# Single Substitutions in an Antibody Against the Endoribonuclease Cas2

The target was the CRISPR-associated endoribonuclease Cas2 from a Leptospiraceae bacterium. Cas2 proteins are best known for working with Cas1 when bacteria store fragments of invading DNA. The binder was an antibody Fv, a heavy and a light variable domain. All structures and binding effects described here were computed; none was measured.

Target: MKNLWIISYDISNPKRLRKVAKFLEGYGTRIQESVFKVYVNDRDIEKIKWELTKKIEEIDSIFYFRFCNSCAERIQNQNPKLFQFDKDLTFRIF

Starting design: VH: EVQLQQSGAELVRPGALVKLSCKASGFTLAYKRIHWVKQRPEQGLEWIGWILAAKRDTIYDPRFRGKASITADTSSNTAYLQLSSLTSEDAAVYYCATGARGIPGTPYYWGQGTTLTVSA VL: DIQMTQSPSSLFASLGGKVTITCKASQDIIGELAWFQHKPGKGPRLLIHYAKHLAPGIPSRFSGSGSGRDYSFSISNLEPEDIATYYCLQFSNGQTFGGGTKLEIK

Here is the predicted structure of the unmutated complex.
């Protein structure tokens, strides 16, 4: 079963920041400067966590927010070009 | 060559206060979580908390709040565990530990342990 | 806080055999679990990180599995050096050790 995950990070080192962002671009869409959305199952989110832990240091911060589908459908966005969730279509063209 | 060198065994009286030290070499202590772990034979391993000095973050297991105080001196690359109002329940071996590159968030390198004895 | 229930508390096993130890978390930890070996007079030794990944230098007869709240750890082809106490550790929110499993080989 796939869920929407919002991944938010605070990474001060520019090189590590770029590596994390480039990795996450392979799974989902940037919705703010340091925030990505991904629509994945538990196996894939565990893989994402494992790969990200190898790219960061302990002074860096990453949060993982899992949403149920009904909660994800209710996410409000003042700029709809940047975020739109549809469980029947996991990609959004901007 | 990451090493954690802990202070020597302590014998203290009930109600006293003790401060245990953990000196790091081979890395800058301020940028790594330094964990403290209590080991008693019948209760196994108990995580006390960690400090991340560069972020001024200190986290405790709720069971050790009011008992333990974790601090660090970045200029001496040393972490400290202070235990107050000592009782026989505090008699244990205390370990400090830190992670490794590529294995963050989990203790990997361990100090040799410090034995604390509490006697009347 | 997250509670860890580890079972069994003790095991007897034969050389060359296989044992399995379980840990259950009180809430989802989504793979943020490690397994440690602890022998008297030494600091704990990391065996498994992120539920299923071997730590450096750990032989493949050690393995881990599980997800969510339920995790398993196995040792196959048991050797005398495997006599130890084994602990799980969650590191999702704070850290919590399981109660430990004492392994004896007969």
């Amino acid at each position: 079963m796939k869920n929407l995950w919002i991944i938010s990070y605070d990474i001060s080192n520019p090189k590590r920041l770029r590596k994390v962002a480039k990795f996450l671009e392979g799974y989902g869409t940037r919705i703010q400067e340091s925030v990505f959305k991904v629509y994945v199952n538990d196996r894939d989110i565990e893989k994402i966590k494992w790969e990200l832990t190898k790219k960061i240091e302990e002074i860096d911060s990453i949060f993982y927010f899992r949403f149920c589908n009904s909660c994800a459908e209710r996410i409000q966005n003042q700029n709809p070009k940047l975020f739109q969730f549809d469980k029947d279509l996991t990609f959004r063209i901007f | 060559e990451v090493q954690l060198q802990q202070s020597g065994a302590e014998l203290v009286r009930p109600g006293a206060l003790v401060k245990l030290s953990c000196k790091a070499s081979g890395f800058t202590l301020a940028y790594k979580r330094i964990h403290w772990v209590k080991q008693r034979p019948e209760q196994g391993l108990e995580w006390i908390g960690w400090i991340l000095a560069a972020k001024r973050d200190t986290i405790y297991d709720p069971r050790f709040r009011g008992k333990a105080s974790i601090t660090a001196d970045t200029s001496s690359n040393t972490a400290y565990l202070q235990l107050s109002s000592l009782t026989s329940e505090d008699a244990a071996v205390y370990y400090c530990a830190t992670g490794a590159r590529g294995i963050p968030g989990t203790p990997y390198y361990w100090g040799q342990g410090t034995t604390l004895t509490v006697s009347a | 806080d997250i509670q860890m229930t580890q079972s069994p508390s003790s095991l007897f096993a034969s050389l060359g055999g296989k044992v399995t130890i379980t840990c259950k978390a009180s809430q989802d930890i989504i793979g943020e679990l490690a397994w440690f070996q602890h022998k008297p007079g030494k600091g704990p030794r990391l065996l498994i990180h992120y539920a299923k990944h071997l730590a450096p230098g750990i032989p493949s007869r050690f393995s881990g599995s599980g997800s969510g709240r339920d995790y398993s750890f196995s040792i196959s082809n048991l050797e005398p050096e495997d006599i130890a106490t084994y602990y799980c550790l969650q590191f999702s929110n704070g850290q919590t050790f399981g109660g430990g499993t004492k392994l004896e080989i007969k």

Residues are numbered sequentially along each chain as shown, not by an antibody numbering scheme.

The starting design sat across a target helix and the loop that follows it. The light chain covered the helix: Y50 lay against K49, W50 and T53, H49 and H53 both rested on W50, and I30 touched E46. Light D28 also formed a salt bridge with R66 on a neighboring strand. The heavy chain took the loop, which is acidic at E57 and E58 and greasy at I59. Y31, L52 and K55 gathered around I59, R33 and G105 made backbone hydrogen bonds to E58, P104 lay against T53 and E58, and R101 formed a salt bridge with E57. This design was the first reference.

1. The first candidate carried heavy L52→W, in the second CDR loop. Introduced into this binder, the substitution was predicted to be a severe setback for binding, so the reference stayed as it was. Leucine had made a compact, greasy contact with target I59. The model could not place W52 reliably, so its new contacts are unknown. Size is a plausible reason: tryptophan is much bulkier and may not have fitted there.

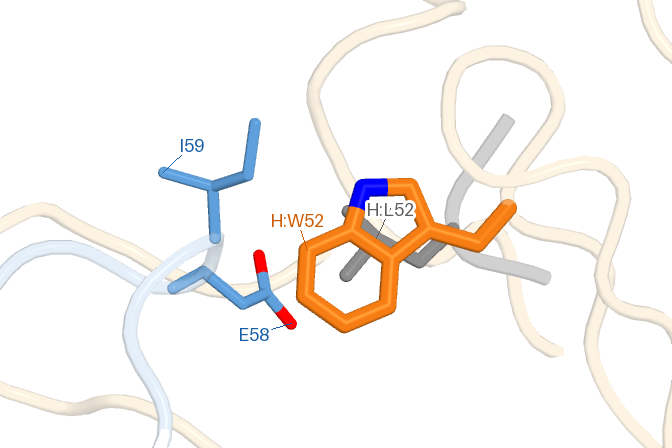
Heavy L52→W, with the old side chain in gray, the new one in orange and target residues E58 and I59 in blue. In every panel, a dashed line is a polar contact in that particular model; a bond that most other predictions lack is treated as absent in the text.

2. The next candidate carried light Y50→D, in the second CDR loop. With this substitution, the binder was predicted to bind the target far less tightly, and the reference was kept. Y50 had spread over K49, W50 and T53 on the target helix. The position of D50 could not be modelled with confidence. Aspartate is small and has no aromatic ring, so it probably could not replace that broad contact, even with a lysine nearby.

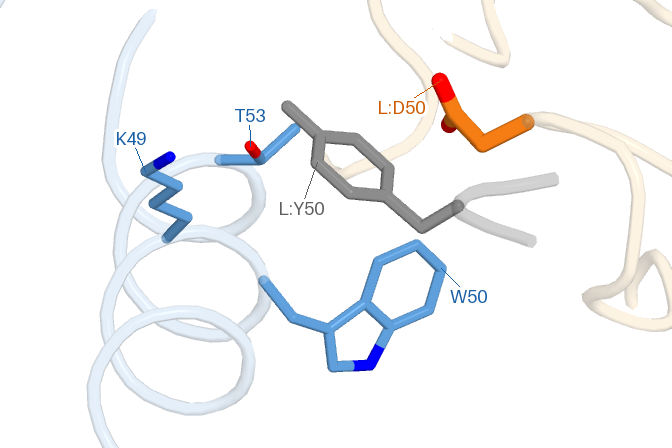
Light Y50→D, shown with target residues K49, W50 and T53.

3. Heavy R33→T, in the first CDR loop, came next. For the binder carrying it, association with the target was predicted to be on par with the reference, which was retained. R33 had touched E58 with its side chain and bonded to it through its backbone. T33 lost the first contact and kept the second. Elsewhere, heavy K32 now lay against E58, and light I30 reached R66 and made a backbone hydrogen bond to K49. The surviving backbone bond and these new contacts may have offset the loss of arginine.

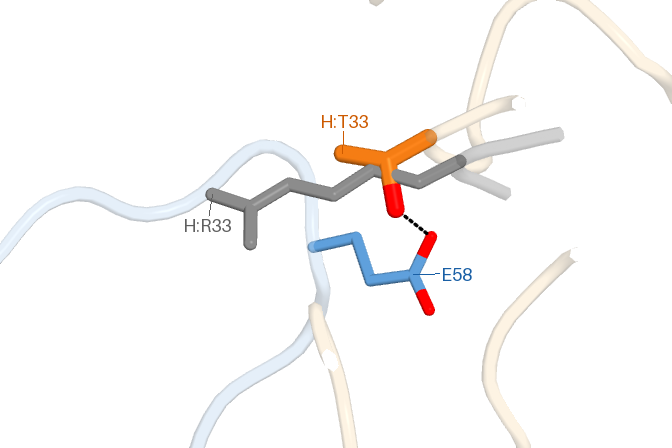
Heavy R33→T, shown with target residue E58.

4. This candidate carried light I30→V, in the first CDR loop. For binding to the target, the substitution was predicted to be inconsequential, and the reference did not change. I30 had rested on E46. V30 kept that contact, added one with W5 and made a backbone hydrogen bond to K49. Valine is only slightly smaller than isoleucine and just as greasy, which probably explains the small effect.

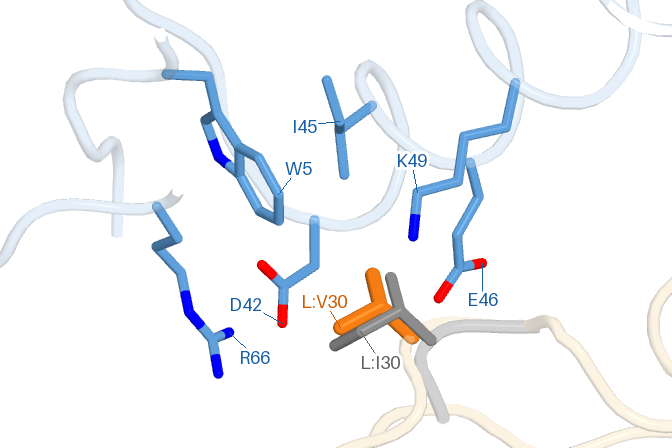
Light I30→V, shown with target residues W5, D42, I45, E46, K49 and R66.

5. Heavy K32→E, in the first CDR loop, reversed a charge. Introduced into this binder, it was predicted to be a severe setback for binding, and the reference stood. K32 had made only slight contact with target E58, and the model gave no dependable position for E32. The likely reason is charge: a lysine suits the acidic stretch at E57 and E58, whereas a glutamate would be repelled by it.

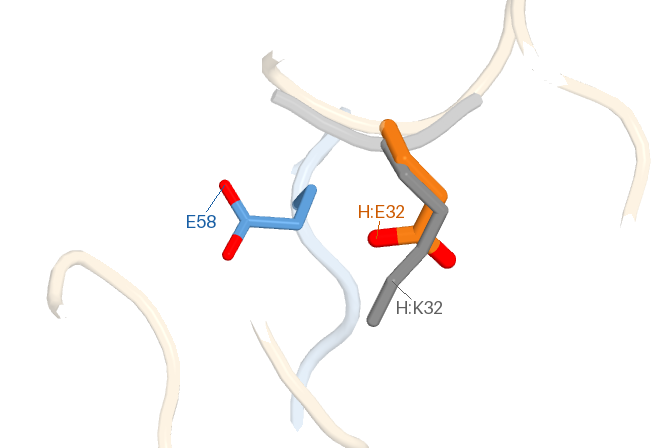
Heavy K32→E, shown with target residue E58.

6. Attention moved to the second light CDR loop with light H53→W. With this substitution, the binder was predicted to bind the target far less tightly, so it was not carried forward. H53 had rested on target W50. Where W53 would sit remained unclear in the model. Tryptophan is aromatic like histidine but considerably larger, so crowding is one possible reason.

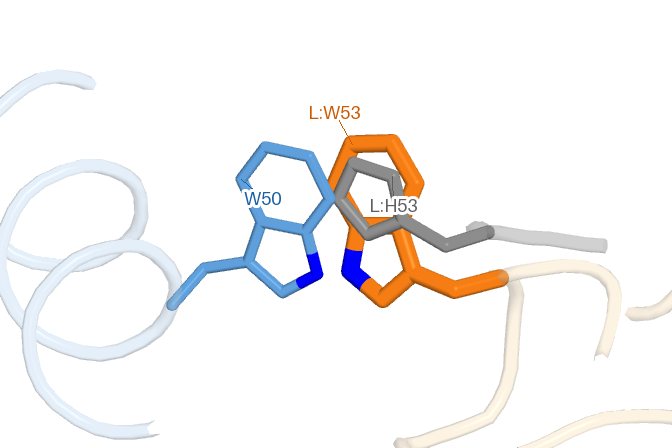
Light H53→W, shown with target residue W50.

7. The same position was then given a small, greasy side chain, light H53→V. For the binder carrying it, association with the target was predicted to be strongly disfavored relative to the reference, which was kept. The contact between H53 and W50 was again the one at stake, and V53 could not be placed confidently. Valine lacks both the ring and the polarity of histidine, and either loss might matter.

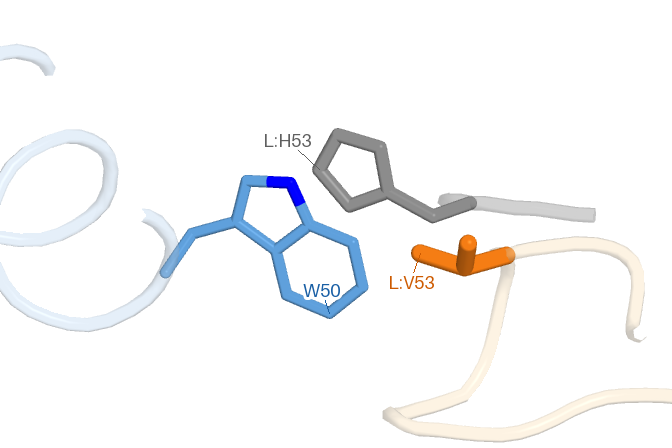
Light H53→V, shown with target residue W50.

8. Light H53→M offered a longer, flexible side chain at that position. For binding to the target, it was predicted to be very harmful, and the reference again stayed put. The model did not show convincingly whether M53 could still cover W50. Methionine is closer to histidine in size than valine is, so bulk alone seems unlikely to account for the preference. The lack of a polar ring is a better guess.

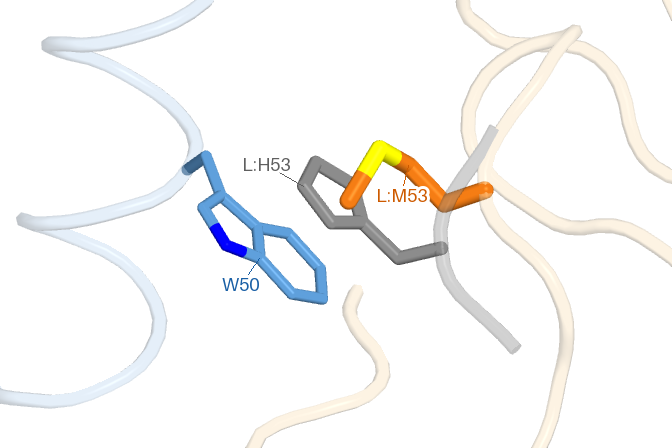
Light H53→M, shown with target residue W50.

9. The next candidate carried light G31→V, in the first CDR loop. Introduced into this binder, the substitution was predicted to be an improvement for binding, and it became part of the reference. G31 had only grazed target E46, while V31 rested firmly against it. The neighboring I30 also gained a backbone hydrogen bond to K49. That bond had appeared in candidates 3 and 4 without a predicted benefit, so the added side chain at position 31 is the likelier cause.

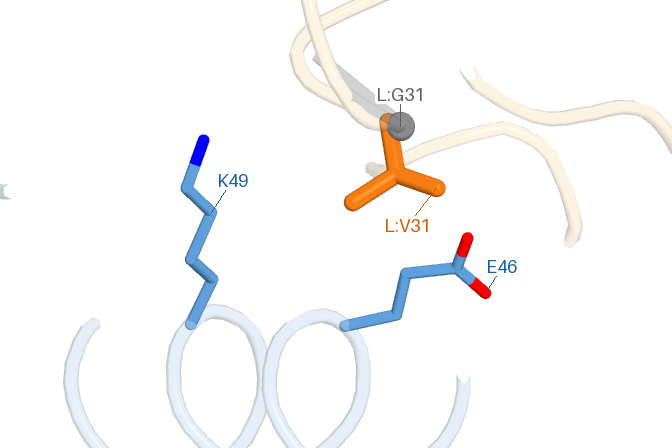
Light G31→V, shown with target residues E46 and K49.

10. Heavy G99→Q, in the third CDR loop, was tried on the new reference. With it, the binder was predicted to bind the target less tightly, and the reference was unchanged. G99 had been only loosely near E58, whereas Q99 lay against it. Three contacts disappeared, however: heavy Y31 with I59, heavy R33 with E58, and light E32 with K49. The larger side chain probably gained its own contact by disturbing its neighbors.

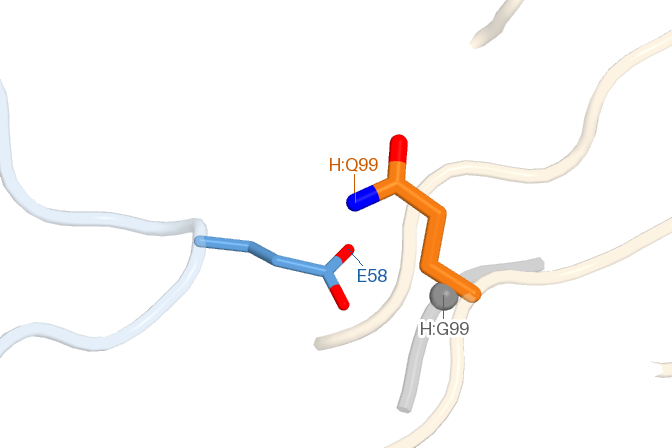
Heavy G99→Q, shown with target residue E58.

11. Heavy G99→Y placed an aromatic ring at the same position. For the binder carrying it, association with the target was predicted to be strongly disfavored relative to the reference, which remained in place. Y99 covered E58, and light Y50 gained a hydrogen bond to T53, but heavy Y31 lost I59. Bulk is again the likely problem, since new contacts did not rescue the design.

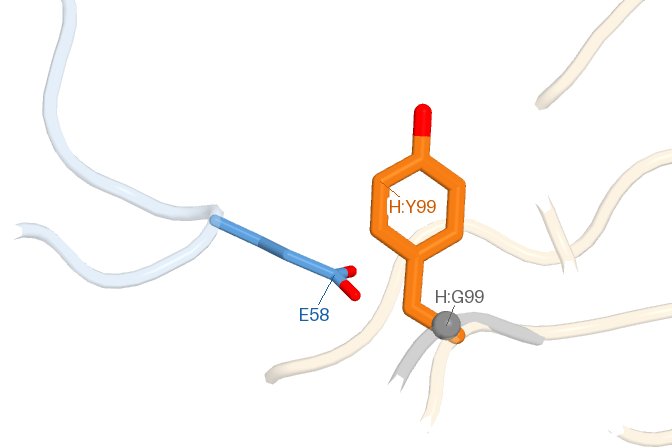
Heavy G99→Y, shown with target residue E58.

12. Heavy G105→H, also in the third CDR loop, followed. For binding to the target, the substitution was predicted to be beneficial, and it joined light V31 in the reference. The change in contacts was mixed. G105 had made a backbone hydrogen bond to E58; H105 lost it and only brushed T53 and I56. Heavy K32 came to rest on E58, a favorable pairing of charges. These contacts do not fully explain the gain.

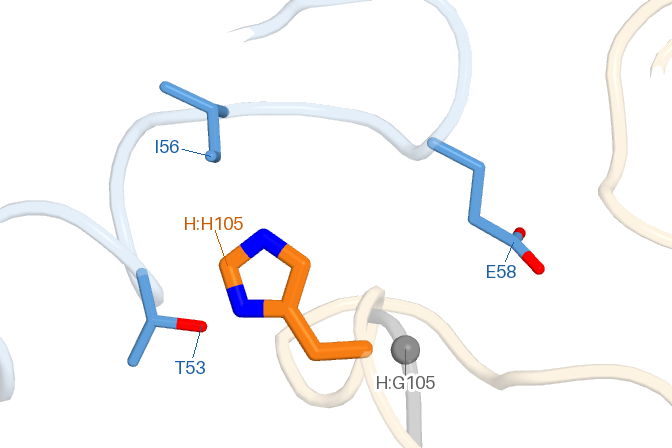
Heavy G105→H, shown with target residues T53, I56 and E58.

13. The next candidate carried heavy R101→H, in the same loop. Introduced into this binder, it was predicted to be a neutral change for binding, so the reference kept its arginine. In the current reference, R101 was only marginally in contact with E57, and the salt bridge of the starting design was no longer seen. H101 formed a hydrogen bond to E57. Both side chains are polar and can suit an acidic neighbor, which may be why they were interchangeable.

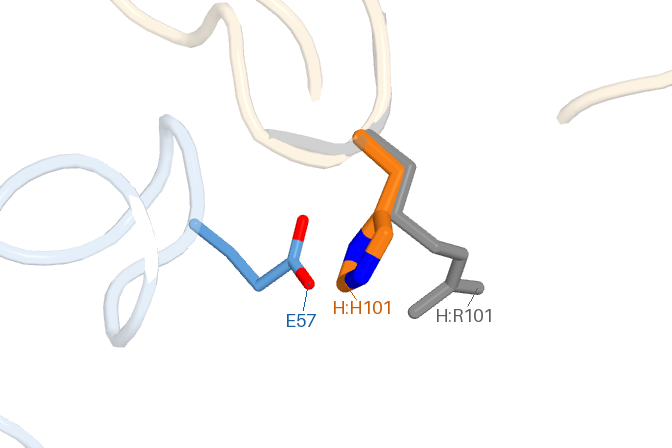
Heavy R101→H, shown with target residue E57.

14. Heavy G99→H returned to the glycine. With this substitution, the binder was predicted to bind the target far less tightly, and G99 was retained. In the current reference, G99 made a backbone hydrogen bond to E58. H99 gave that up for side-chain contact with the same residue. As with glutamine and tyrosine, the added bulk was probably poorly tolerated.

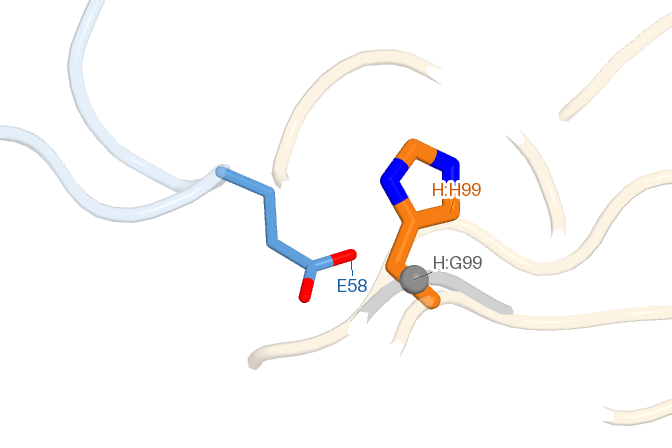
Heavy G99→H, shown with target residue E58.

15. Heavy H105→I tested the recently introduced histidine. For the binder carrying it, association with the target was predicted to be on par with the reference, which kept H105. Histidine had lightly touched T53 and I56; isoleucine lightly touched T53 alone. With so little contact in either case, the chemistry of this side chain seems to matter little, and the ring of histidine does not appear essential.

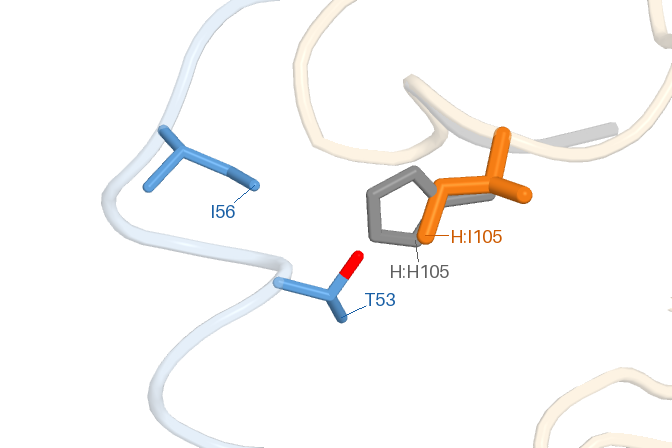
Heavy H105→I, shown with target residues T53 and I56.

16. Heavy G99→P put a rigid residue at the glycine position. For binding to the target, it was predicted to be harmful, and the reference was not altered. P99 lay against E58 but lost the backbone hydrogen bond. Heavy R33 gained a salt bridge with E58 and a hydrogen bond to its backbone, while heavy K32 lost its own salt bridge there. One positive partner replaced another, so charge pairing alone cannot explain the decline; the bulk and rigidity of proline may contribute.

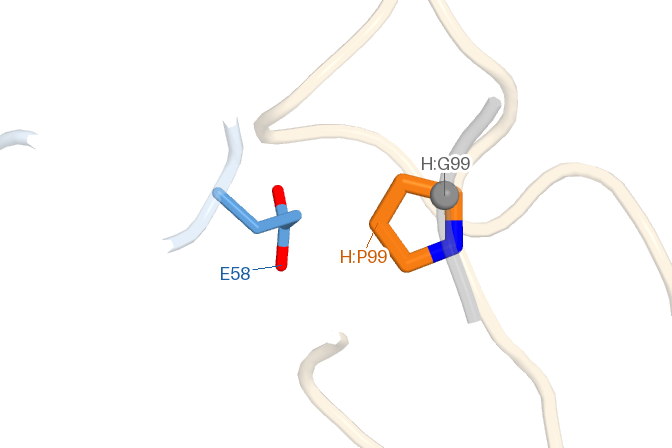
Heavy G99→P, shown with target residue E58.

17. Light H53→I revisited the histidine over W50. Introduced into this binder, it was predicted to be a severe setback for binding, and H53 was kept. Here the model did show I53 resting on W50, as histidine had. Greasy contact with the tryptophan is therefore not enough, and the listed contacts do not show what was lost. The polarity of histidine is a reasonable guess.

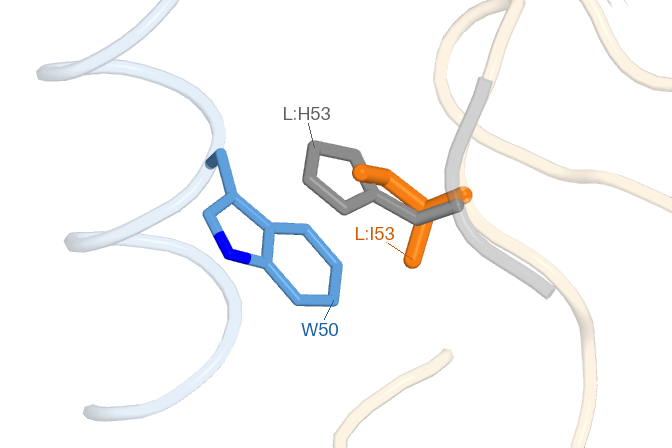
Light H53→I, shown with target residue W50.

The best design overall was the reference carrying light G31→V and heavy G105→H. It was predicted to bind far more tightly than the starting design.

Final design: VH: EVQLQQSGAELVRPGALVKLSCKASGFTLAYKRIHWVKQRPEQGLEWIGWILAAKRDTIYDPRFRGKASITADTSSNTAYLQLSSLTSEDAAVYYCATGARGIPHTPYYWGQGTTLTVSA VL: DIQMTQSPSSLFASLGGKVTITCKASQDIIVELAWFQHKPGKGPRLLIHYAKHLAPGIPSRFSGSGSGRDYSFSISNLEPEDIATYYCLQFSNGQTFGGGTKLEIK

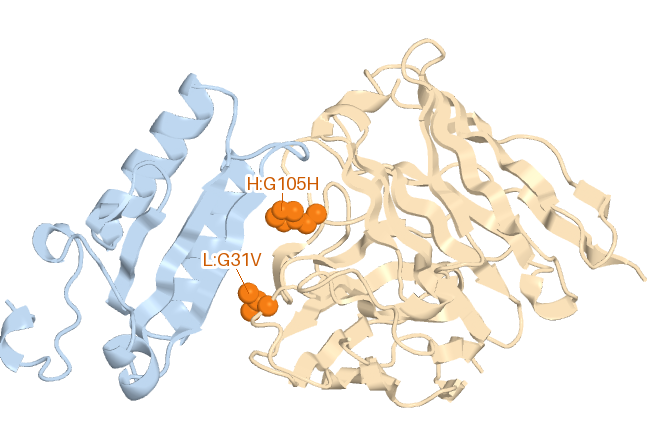
The whole final complex, with the target in pale blue, the binder in pale orange and the side chains that differ from the start as orange spheres.

What does this target want from a binder? On the helix, the predictions favor a light chain that covers W50 and its neighbors. Y50 should stay broad and aromatic rather than become a small acid. H53 should stay histidine, since valine, isoleucine, methionine and tryptophan were all predicted to be much worse. At light 31, valine against E46 was favored over glycine, while light 30 accepted either isoleucine or valine. The modelled salt bridges from light D28 to R66 and from light E32 to K49 look worth preserving, though neither residue was varied.

At the acidic loop, the predictions favor a positive charge at heavy K32 and disfavor a negative one. Heavy R33 and R101 appear more forgiving, as threonine and histidine respectively were tolerated. Beside I59, leucine at heavy 52 was favored over bulky tryptophan. Heavy G99 should stay glycine: glutamine and proline were predicted to be worse, and histidine and tyrosine much worse, even though all four touched E58. At heavy 105, histidine was favored over glycine and isoleucine matched it, for reasons the contacts leave open. The broader lesson is that a new contact helps only if the contacts around it survive.